The target, a Streptomycetaceae SRPBCC family protein: MCATQITSKTLWNHGQYRIDVENPDPGGRAGQLHFQDQGNKGAKYQYDFKTGKFEGLPRSIEKAVGNTPGFIGAIRKGLSALGEG

The starting antibody Fv: VH: QVQLQESGPGLVKPSETLSLTCTVSGYSISRGGWWGWIRQPPGKGLEWIGSIYYDGTTYYNPSLKTRVTISVDTSKNQFSLKLSSVTAADTAVYYCARLIRLYDYAFGSRLERIDIWGQGTMVTVSS VL: QSALTQPPSASGSPGQSVTISCTGTSSDVLYGNSVSWYQQHPGKAPKLMIYEVSIRASGVPDRFSGSKSGNTASLTVSGLQAEDEADYYCSSYASNDRYVFGGGTKLTVL

Modelled complex:
Amino acid sequence: MCATQITSKTLWNHGQYRIDVENPDPGGRAGQLHFQDQGNKGAKYQYDFKTGKFEGLPRSIEKAVGNTPGFIGAIRKGLSALGEG
Amino acid sequence: QVQLQESGPGLVKPSETLSLTCTVSGYSISRGGWWGWIRQPPGKGLEWIGSIYYDGTTYYNPSLKTRVTISVDTSKNQFSLKLSSVTAADTAVYYCARLIRLYDYAFGSRLERIDIWGQGTMVTVSS
Amino acid sequence: QSALTQPPSASGSPGQSVTISCTGTSSDVLYGNSVSWYQQHPGKAPKLMIYEVSIRASGVPDRFSGSKSGNTASLTVSGLQAEDEADYYCSSYASNDRYVFGGGTKLTVL
Repeated sequence: MCATQITSKTLWNHGQYRIDVENPDPGGRAGQLHFQDQGNKGAKYQYDFKTGKFEGLPRSIEKAVGNTPGFIGAIRKGLSALGEG
Repeated sequence: QVQLQESGPGLVKPSETLSLTCTVSGYSISRGGWWGWIRQPPGKGLEWIGSIYYDGTTYYNPSLKTRVTISVDTSKNQFSLKLSSVTAADTAVYYCARLIRLYDYAFGSRLERIDIWGQGTMVTVSS
Repeated sequence: QSALTQPPSASGSPGQSVTISCTGTSSDVLYGNSVSWYQQHPGKAPKLMIYEVSIRASGVPDRFSGSKSGNTASLTVSGLQAEDEADYYCSSYASNDRYVFGGGTKLTVL
């Protein structure tokens, strides 16, 4: 029995920012949720399921995106897709 | 369907340790999530005791922190509460619970809610 | 002393609306969207009704609504029914890693 691999899927976009979900190692770790800043050389920030935060995401960016339509909803959708939530 | 069930002695003597276990069914604790204990003295309000992530990371109510230990046993799909040096003030209904944690990016604070409660178990502290 | 203050009681007649308030005593509670409401019938465990200020939990009828202005959150129950008679608790995640409950409000349907 093999777990299905999830290719990268974008859950949310806002300007230069996006949230992607992927499951790159089925059967090992559950998949990942990333925040990506395409305006900063594609910097990626991995979601920490324990804290609920994207690791290392600057506070200024958190403030800029935190009230945008669908941002927190996309995190909820990503967690659900990965079986976390 | 996720269900939580408290178990343990309903009567504890003063100065001894209150010990409760919560058994989780319909969800594997090792999948994640925050698990917690809340109590309610008879006729009074709710008080959060503490919470644990499945890796053992804990947060405790500061008013109880010196007396509280919460632990998890993923192999049994259980988590537990120990409250030492009990007095009559610790008489309460004890609930185990599942908490959902997110982060409020606009304000830089945590968002937590209790989405699943156990049925509660009464613990009386009496000689 | 709870960091969240609720009136001890509220009442209304069937079909009317009642609003229950929840006021923070300091700036480290009711911060942002960290507000939930729980309903508790006698002898029963609490049930999540509203979270993140205004989002209804699954299965909660839309006659329950939540809002927040400044340091005061509100739960409004419209179209009161007999089964709405219960205790209601607000809660907030505090900035110093505390989860706090209000003292509770007993809602009586007259």

Binder residues carry H: or L: for the heavy or light chain, target residues have no prefix, and numbering is sequential along each chain. At the outset, CDR-H1 and CDR-H2 surrounded K50 in a target loop, using H:W34, H:Y53, H:D55 and H:T57. CDR-H3 lay between that loop and the helical surface bearing E62, F71 and I75, while L:E52 formed a salt bridge with R76. All structures came from modelling, and their effects on binding were predicted rather than measured.

## Trial 1

H:Y53->F / H:Y105->F removed two hydroxyls. H:Y53 had rested against F49 and K50. H:Y105 had nestled among F54, E62, F71 and I75, hydrogen-bonding to the backbone of G52 and F54. Applied to the starting design, the pair yielded a looser predicted binder, with no reliable placement on the target. The lost hydrogen bonds may have mattered, but neither replacement was tested alone.

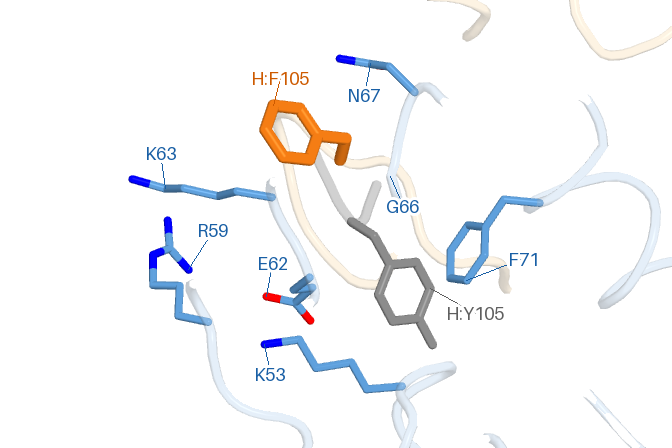
H:Y105->F near R59, E62 and F71, with the old side chain gray, the new one orange and target residues blue. Each close-up shows one of several predicted models, with close polar atoms joined by dashes; the text goes by what most predictions agree on, which may be fewer bonds.

## Trial 2

H:I100->R changed a CDR-H3 residue that had no consistent target contact. The variant was expected to bind more strongly than the starting design and became the running best. The arginine formed a salt bridge with E84 and hydrogen bonds to the backbone of G83 and E84. Its long, positive side chain probably suited this acidic end of the target chain, to which isoleucine could offer no polar bonds.

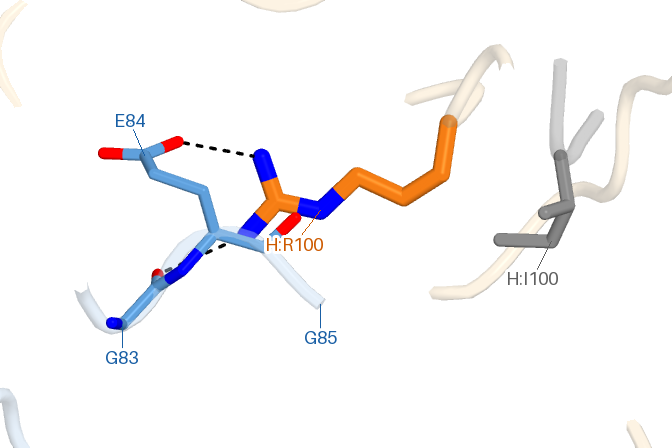
H:I100->R beside G83, E84 and G85.

## Trial 3

H:R31->K / H:D55->N / H:D104->F altered all three heavy-chain CDRs. H:R31 had paired with E84 and bonded to the L82 backbone, H:D55 had paired with K50, and H:D104 had grazed I72. As a variant of the running best, this was a far weaker predicted binder. Its placement was uncertain, so disruption of the salt bridges remained only a plausible cause.

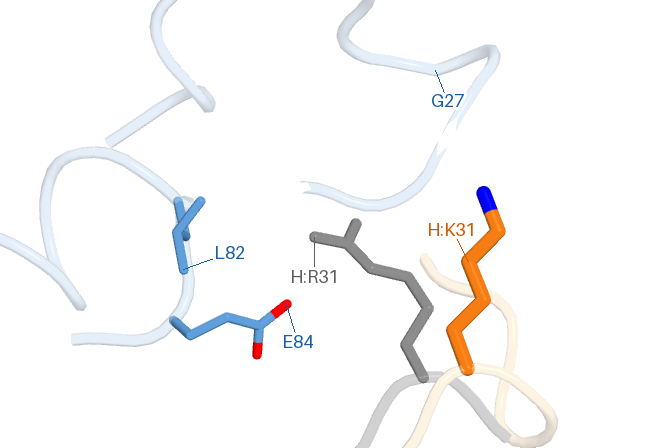
H:R31->K near L82 and E84, with the variant laid onto the earlier pose.

## Trial 4

In H:G33->R / H:A106->V / L:Y93->H, only the alanine had touched the target, lightly, at G66 and N67. With these replacements introduced, predicted binding improved, and all three were carried forward. H:R33 formed a salt bridge with E84. H:V106 sat against G66, its backbone bonding to R59, while L:H93 made no lasting contact. Added positive charge near E84 and snugger packing could both have contributed.

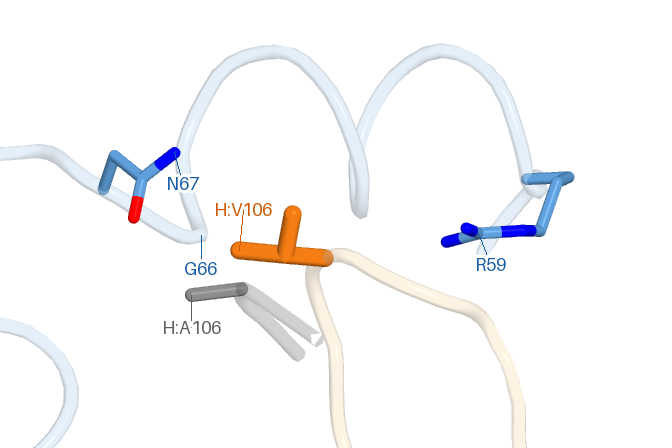
H:A106->V with R59, G66 and N67.

## Trial 5

Before H:D55->E / H:R100->H / H:Y103->H, the aspartate had paired with K50 and the arginine had bonded to the backbone of E84 and G85. The tyrosine had lain against G52, K53 and E62, hydrogen-bonding to the last. For this combination, modelled binding stayed about where it was, and the running best stood.

H:E55 kept the salt bridge and H:H103 reproduced the tyrosine's contacts, but H:H100 scarcely reached E84 and G85. A loss there may have been offset elsewhere.

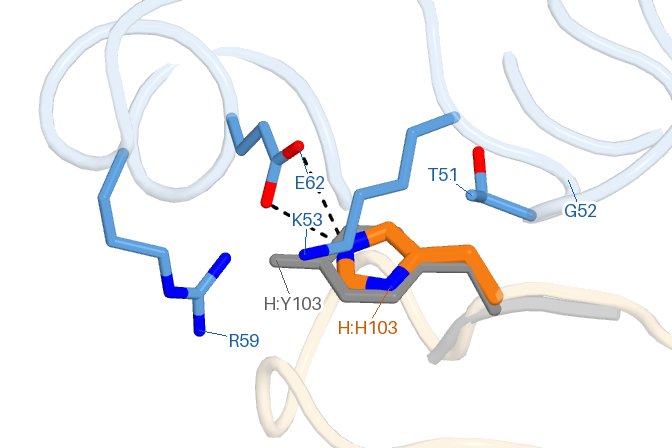
H:Y103->H among G52, K53 and E62.

## Trial 6

H:Y103->V / H:Y105->D exchanged two CDR-H3 rings for smaller side chains. The first had covered G52, K53 and E62, and the second had filled the space among F54, E62, F71 and I75. The variant was dropped, as it was predicted to bind far worse. No dependable complex emerged. Losing aromatic packing was a likely cost, as was placing a carboxylate near E62 and hydrophobic residues.

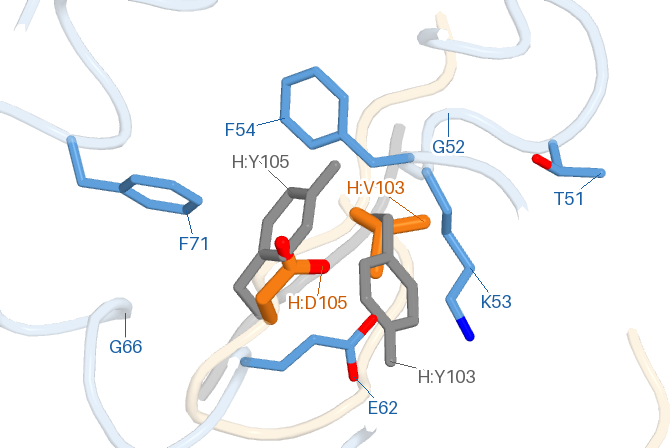
H:Y103->V / H:Y105->D with G52, K53, F54, E62 and F71.

## Trial 7

H:R31->E / H:Y105->H replaced the arginine that engaged G83 and E84 and the tyrosine that linked the G52 and F54 backbone to the helical surface. Applied to the running best, it yielded a much looser predicted binder. The model found no convincing pose. Glutamate may have been repelled by E84, and histidine may have been too short and polar to stand in for H:Y105.

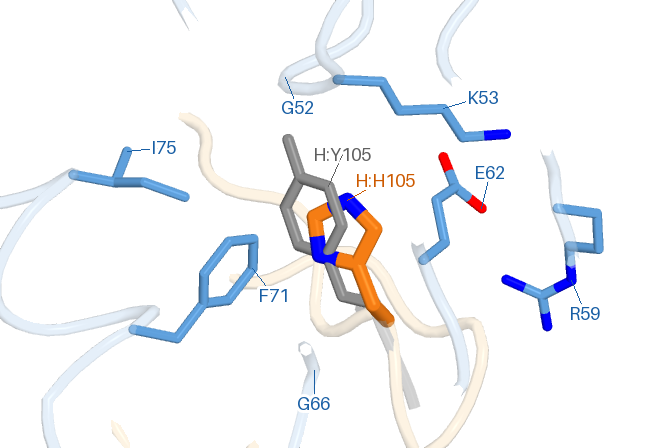
H:Y105->H near G52, E62, F71 and I75.

## Trial 8

H:Y27->F / H:R101->M / H:V106->I changed residues that had, respectively, hydrogen-bonded to E84, touched T51, and contacted G66 and R59. The variant was expected to show weaker binding than the running best. H:F27 lost E84, H:M101 retained T51, and H:I106 touched G66 and N67. Nearby, H:Y103 lost E62, and the backbone bonds from H:Y105 and position H:106 to R59 disappeared, suggesting that the bulkier isoleucine might have nudged CDR-H3.

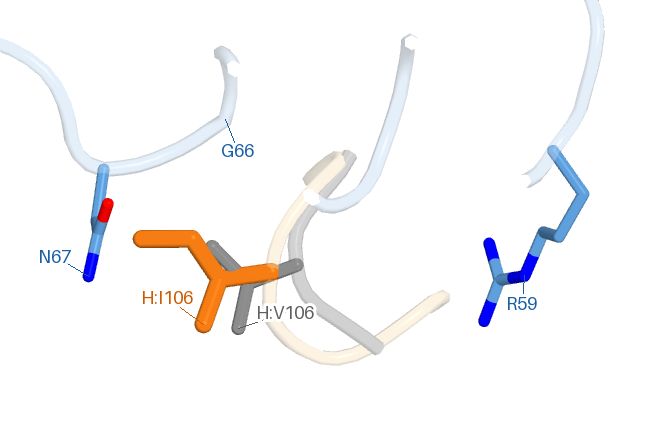
H:V106->I beside R59, G66 and N67.

## Trial 9

H:R31->K / H:R100->K / H:Y103->F involved two arginines that together had bonded to G83, E84 and G85, and a tyrosine bonded to E62. Compared with the running best, the variant was a far weaker binder in the prediction. H:K31 only brushed E84, H:K100 held just G85, and H:F103 retained just K53. Since the charges were unchanged, the hydrogen-bonding groups of arginine and tyrosine probably supplied something their substitutes could not.

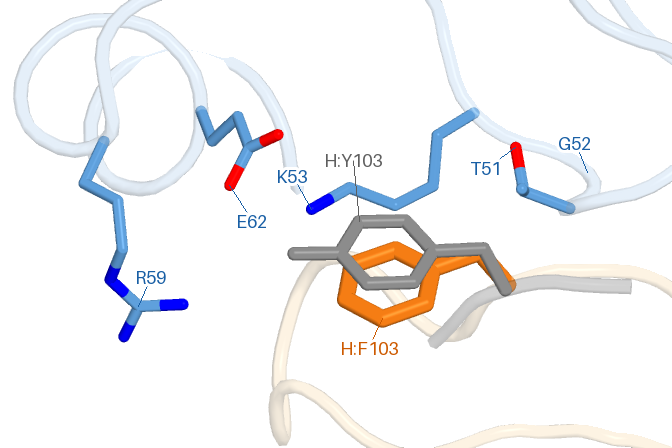
H:Y103->F near G52, K53 and E62.

## Trial 10

H:R31->Y / H:Y53->D replaced a salt-bridge partner of E84 and a ring that had leaned on K50 and bonded to its backbone. Once the pair was introduced, computed binding weakened greatly. The binder could not be placed with confidence, leaving the loss of charge pairing and of packing against K50 as possible explanations.

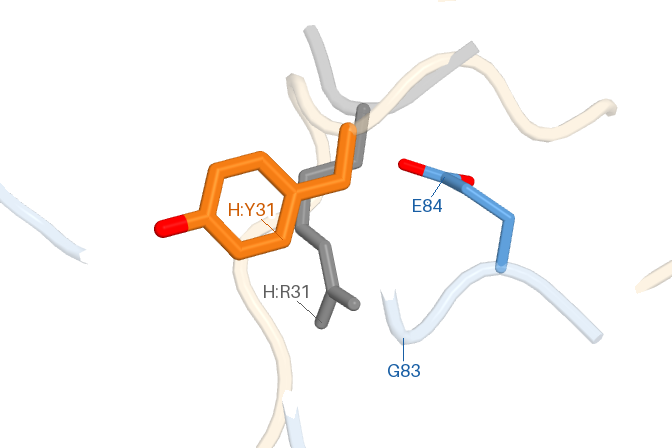
H:R31->Y beside G83 and E84.

## Trial 11

In H:R33->G / H:G108->N / L:I55->L, the arginine had paired with E84, the glycine had skimmed R59, and the isoleucine had no regular partner. When it came to this set, predicted binding got worse. L:L55 gained contact with R76, but neither new heavy-chain residue engaged the target, and H:Y103 let go of E62. Removing the H:R33 salt bridge may have outweighed the added packing.

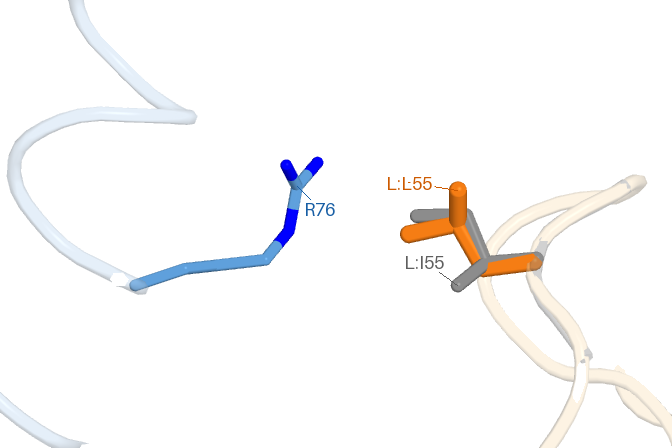
L:I55->L beside R76, with the old binder laid onto the new pose.

## Trial 12

H:Y27->A / H:Y103->H replaced one tyrosine hydrogen-bonded to E84 and another that had contacted G52, K53 and E62. The variant was kept: it was predicted to bind better and became the running best.

H:A27 made no steady contact, while H:H103 preserved the packing and the E62 hydrogen bond. H:R31 gave up G83 but reached F49 and the backbone of target G31, and H:R33 bonded to the E84 backbone. The small alanine may have let these arginines resettle, though neither replacement could be credited alone.

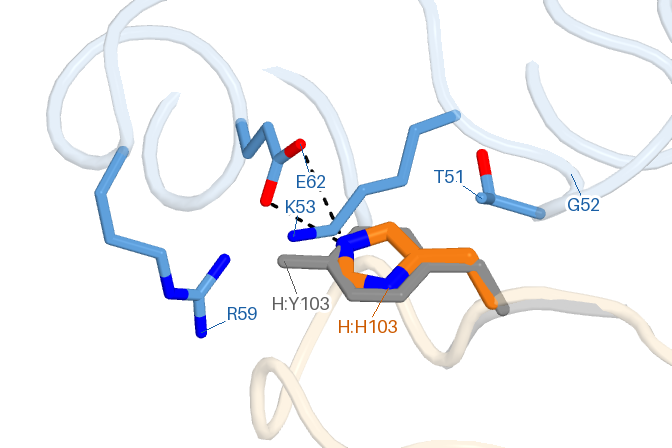
H:Y103->H with T51, G52, K53 and E62.

## Trial 13

H:Y53->F / H:V106->W / L:E52->L changed a tyrosine bonded to the K50 backbone, a valine contacting R59, G66 and N67, and a glutamate just reaching R76. Applied together, they yielded a far looser predicted binder. H:F53 lay against F49 and K50 without the hydrogen bond, H:W106 engaged only N67, and L:L52 grazed I72 and R76. H:R31 also lost its salt bridge. The missing hydroxyl or the large indole may have disturbed the fit.

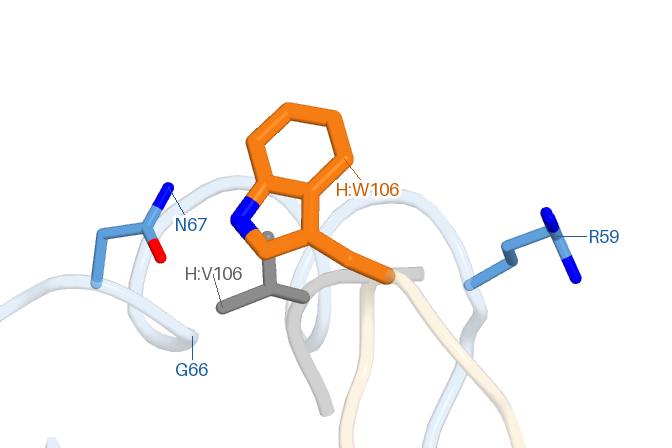
H:V106->W near R59, G66 and N67.

## Trial 14

Before H:R100->F / H:Y105->F / H:G108->S, the arginine had bonded to the E84 and G85 backbone, the tyrosine had bonded to G52 and R59, and the glycine had brushed R59. The variant was expected to bind much more weakly than the running best. H:F100 touched L79 and G85, H:F105 kept the ring's packing, and H:S108 still brushed R59. Neither phenylalanine retained the hydrogen bonds, suggesting that packing alone was insufficient.

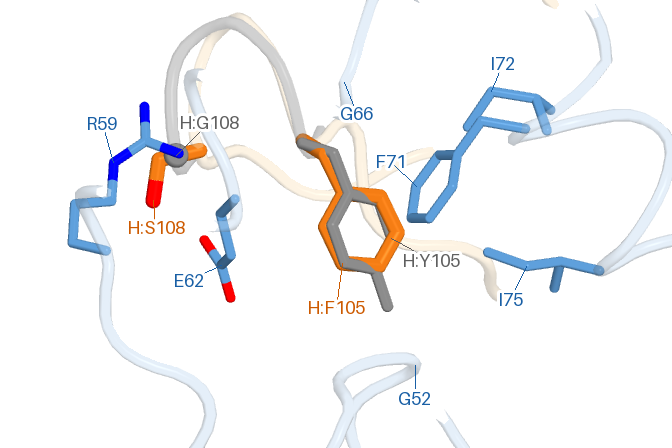
H:Y105->F / H:G108->S with G52, R59, E62, F71 and I75.

## Trial 15

H:G108->E put an acidic side chain where glycine had made glancing contact with R59. As a variant of the running best, it was a weaker predicted binder. The glutamate formed a salt bridge with R59, but H:Y105 lost its backbone bond to R59 and its F54 contact, and H:H103 lost its bond to E62. The new pairing apparently cost more in loop fit than it returned.

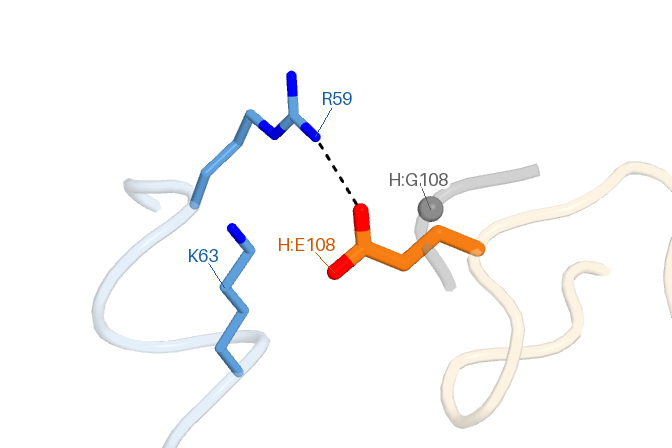
H:G108->E beside R59 and K63.

## Trial 16

H:Y53->F / H:D55->Y altered two partners of K50, one bonded to its backbone and the other paired with its charge. This variant was dropped for far worse predicted binding. H:F53 rested on F49 and K50, but H:Y55 found no stable partner. The binder shifted, and H:R31 lost G31, F49 and its E84 salt bridge. The polar bonds around K50 probably helped position the wider interface.

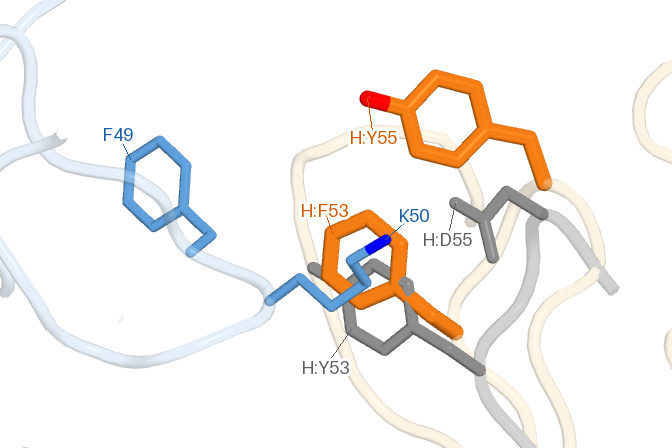
H:Y53->F / H:D55->Y with F49 and K50.

## Trial 17

In H:R33->G / H:Y105->F / L:E52->R, the arginine had bonded to the E84 and G85 backbone, the tyrosine had linked G52 to the helical surface, and the glutamate had lightly touched R76. For this set, modelled binding got much worse. No trustworthy pose was available to explain it, though lost hydrogen bonds and repulsion from R76 were both plausible.

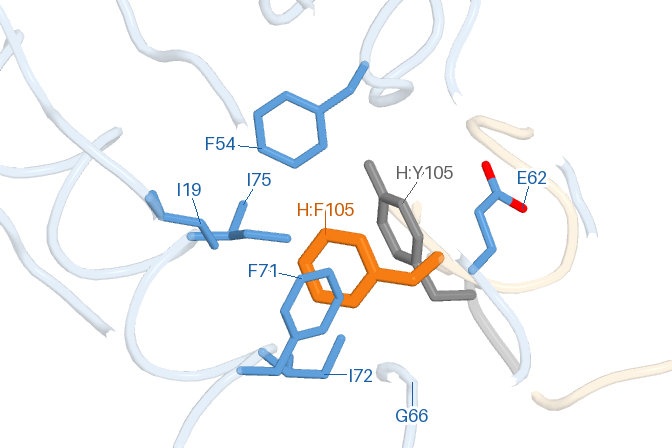
H:Y105->F near F54, E62, F71 and I75, with the variant laid onto the earlier pose.

## The resulting design

The overall best came from trial 12 and was predicted to bind far better than the start. It carried H:Y27->A / H:G33->R / H:I100->R / H:Y103->H / H:A106->V / L:Y93->H.

Its sequence: VH: QVQLQESGPGLVKPSETLSLTCTVSGASISRGRWWGWIRQPPGKGLEWIGSIYYDGTTYYNPSLKTRVTISVDTSKNQFSLKLSSVTAADTAVYYCARLRRLHDYVFGSRLERIDIWGQGTMVTVSS VL: QSALTQPPSASGSPGQSVTISCTGTSSDVLYGNSVSWYQQHPGKAPKLMIYEVSIRASGVPDRFSGSKSGNTASLTVSGLQAEDEADYYCSSHASNDRYVFGGGTKLTVL

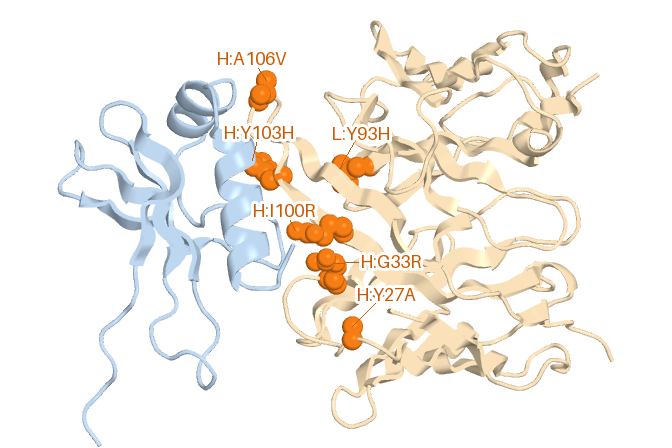
The whole final complex, with the target pale blue, the binder pale orange and side chains that differ from the start as orange spheres.

The predictions favored a heavy chain that held three parts of the target. Around E84 and G85, they favored arginines at H:31, H:33 and H:100, combining positive charge with hydrogen bonds to the target backbone. Only the benefit of H:R100 was isolated, and histidine there broke even in one combination. Around K50, they favored tyrosine at H:53 and an acidic residue at H:55, alongside H:W34 and H:T57, which were never varied.

Between the G52 loop and the helical surface, they favored tyrosine at H:105, with a ring for packing and a hydroxyl for the target backbone. Its preferred neighbours were a hydrogen-bonding ring at H:103, either histidine or tyrosine, a compact valine at H:106, and glycine at H:108.

Mostly on the evidence of combined replacements, the choices to avoid were lysine in place of the arginines at H:31 and H:100, phenylalanine at H:53, H:103 or H:105, loss of the charge at H:55, and extra bulk at H:106 or H:108. Even a new salt bridge was disfavored when it came at the expense of the existing CDR-H3 hydrogen bonds.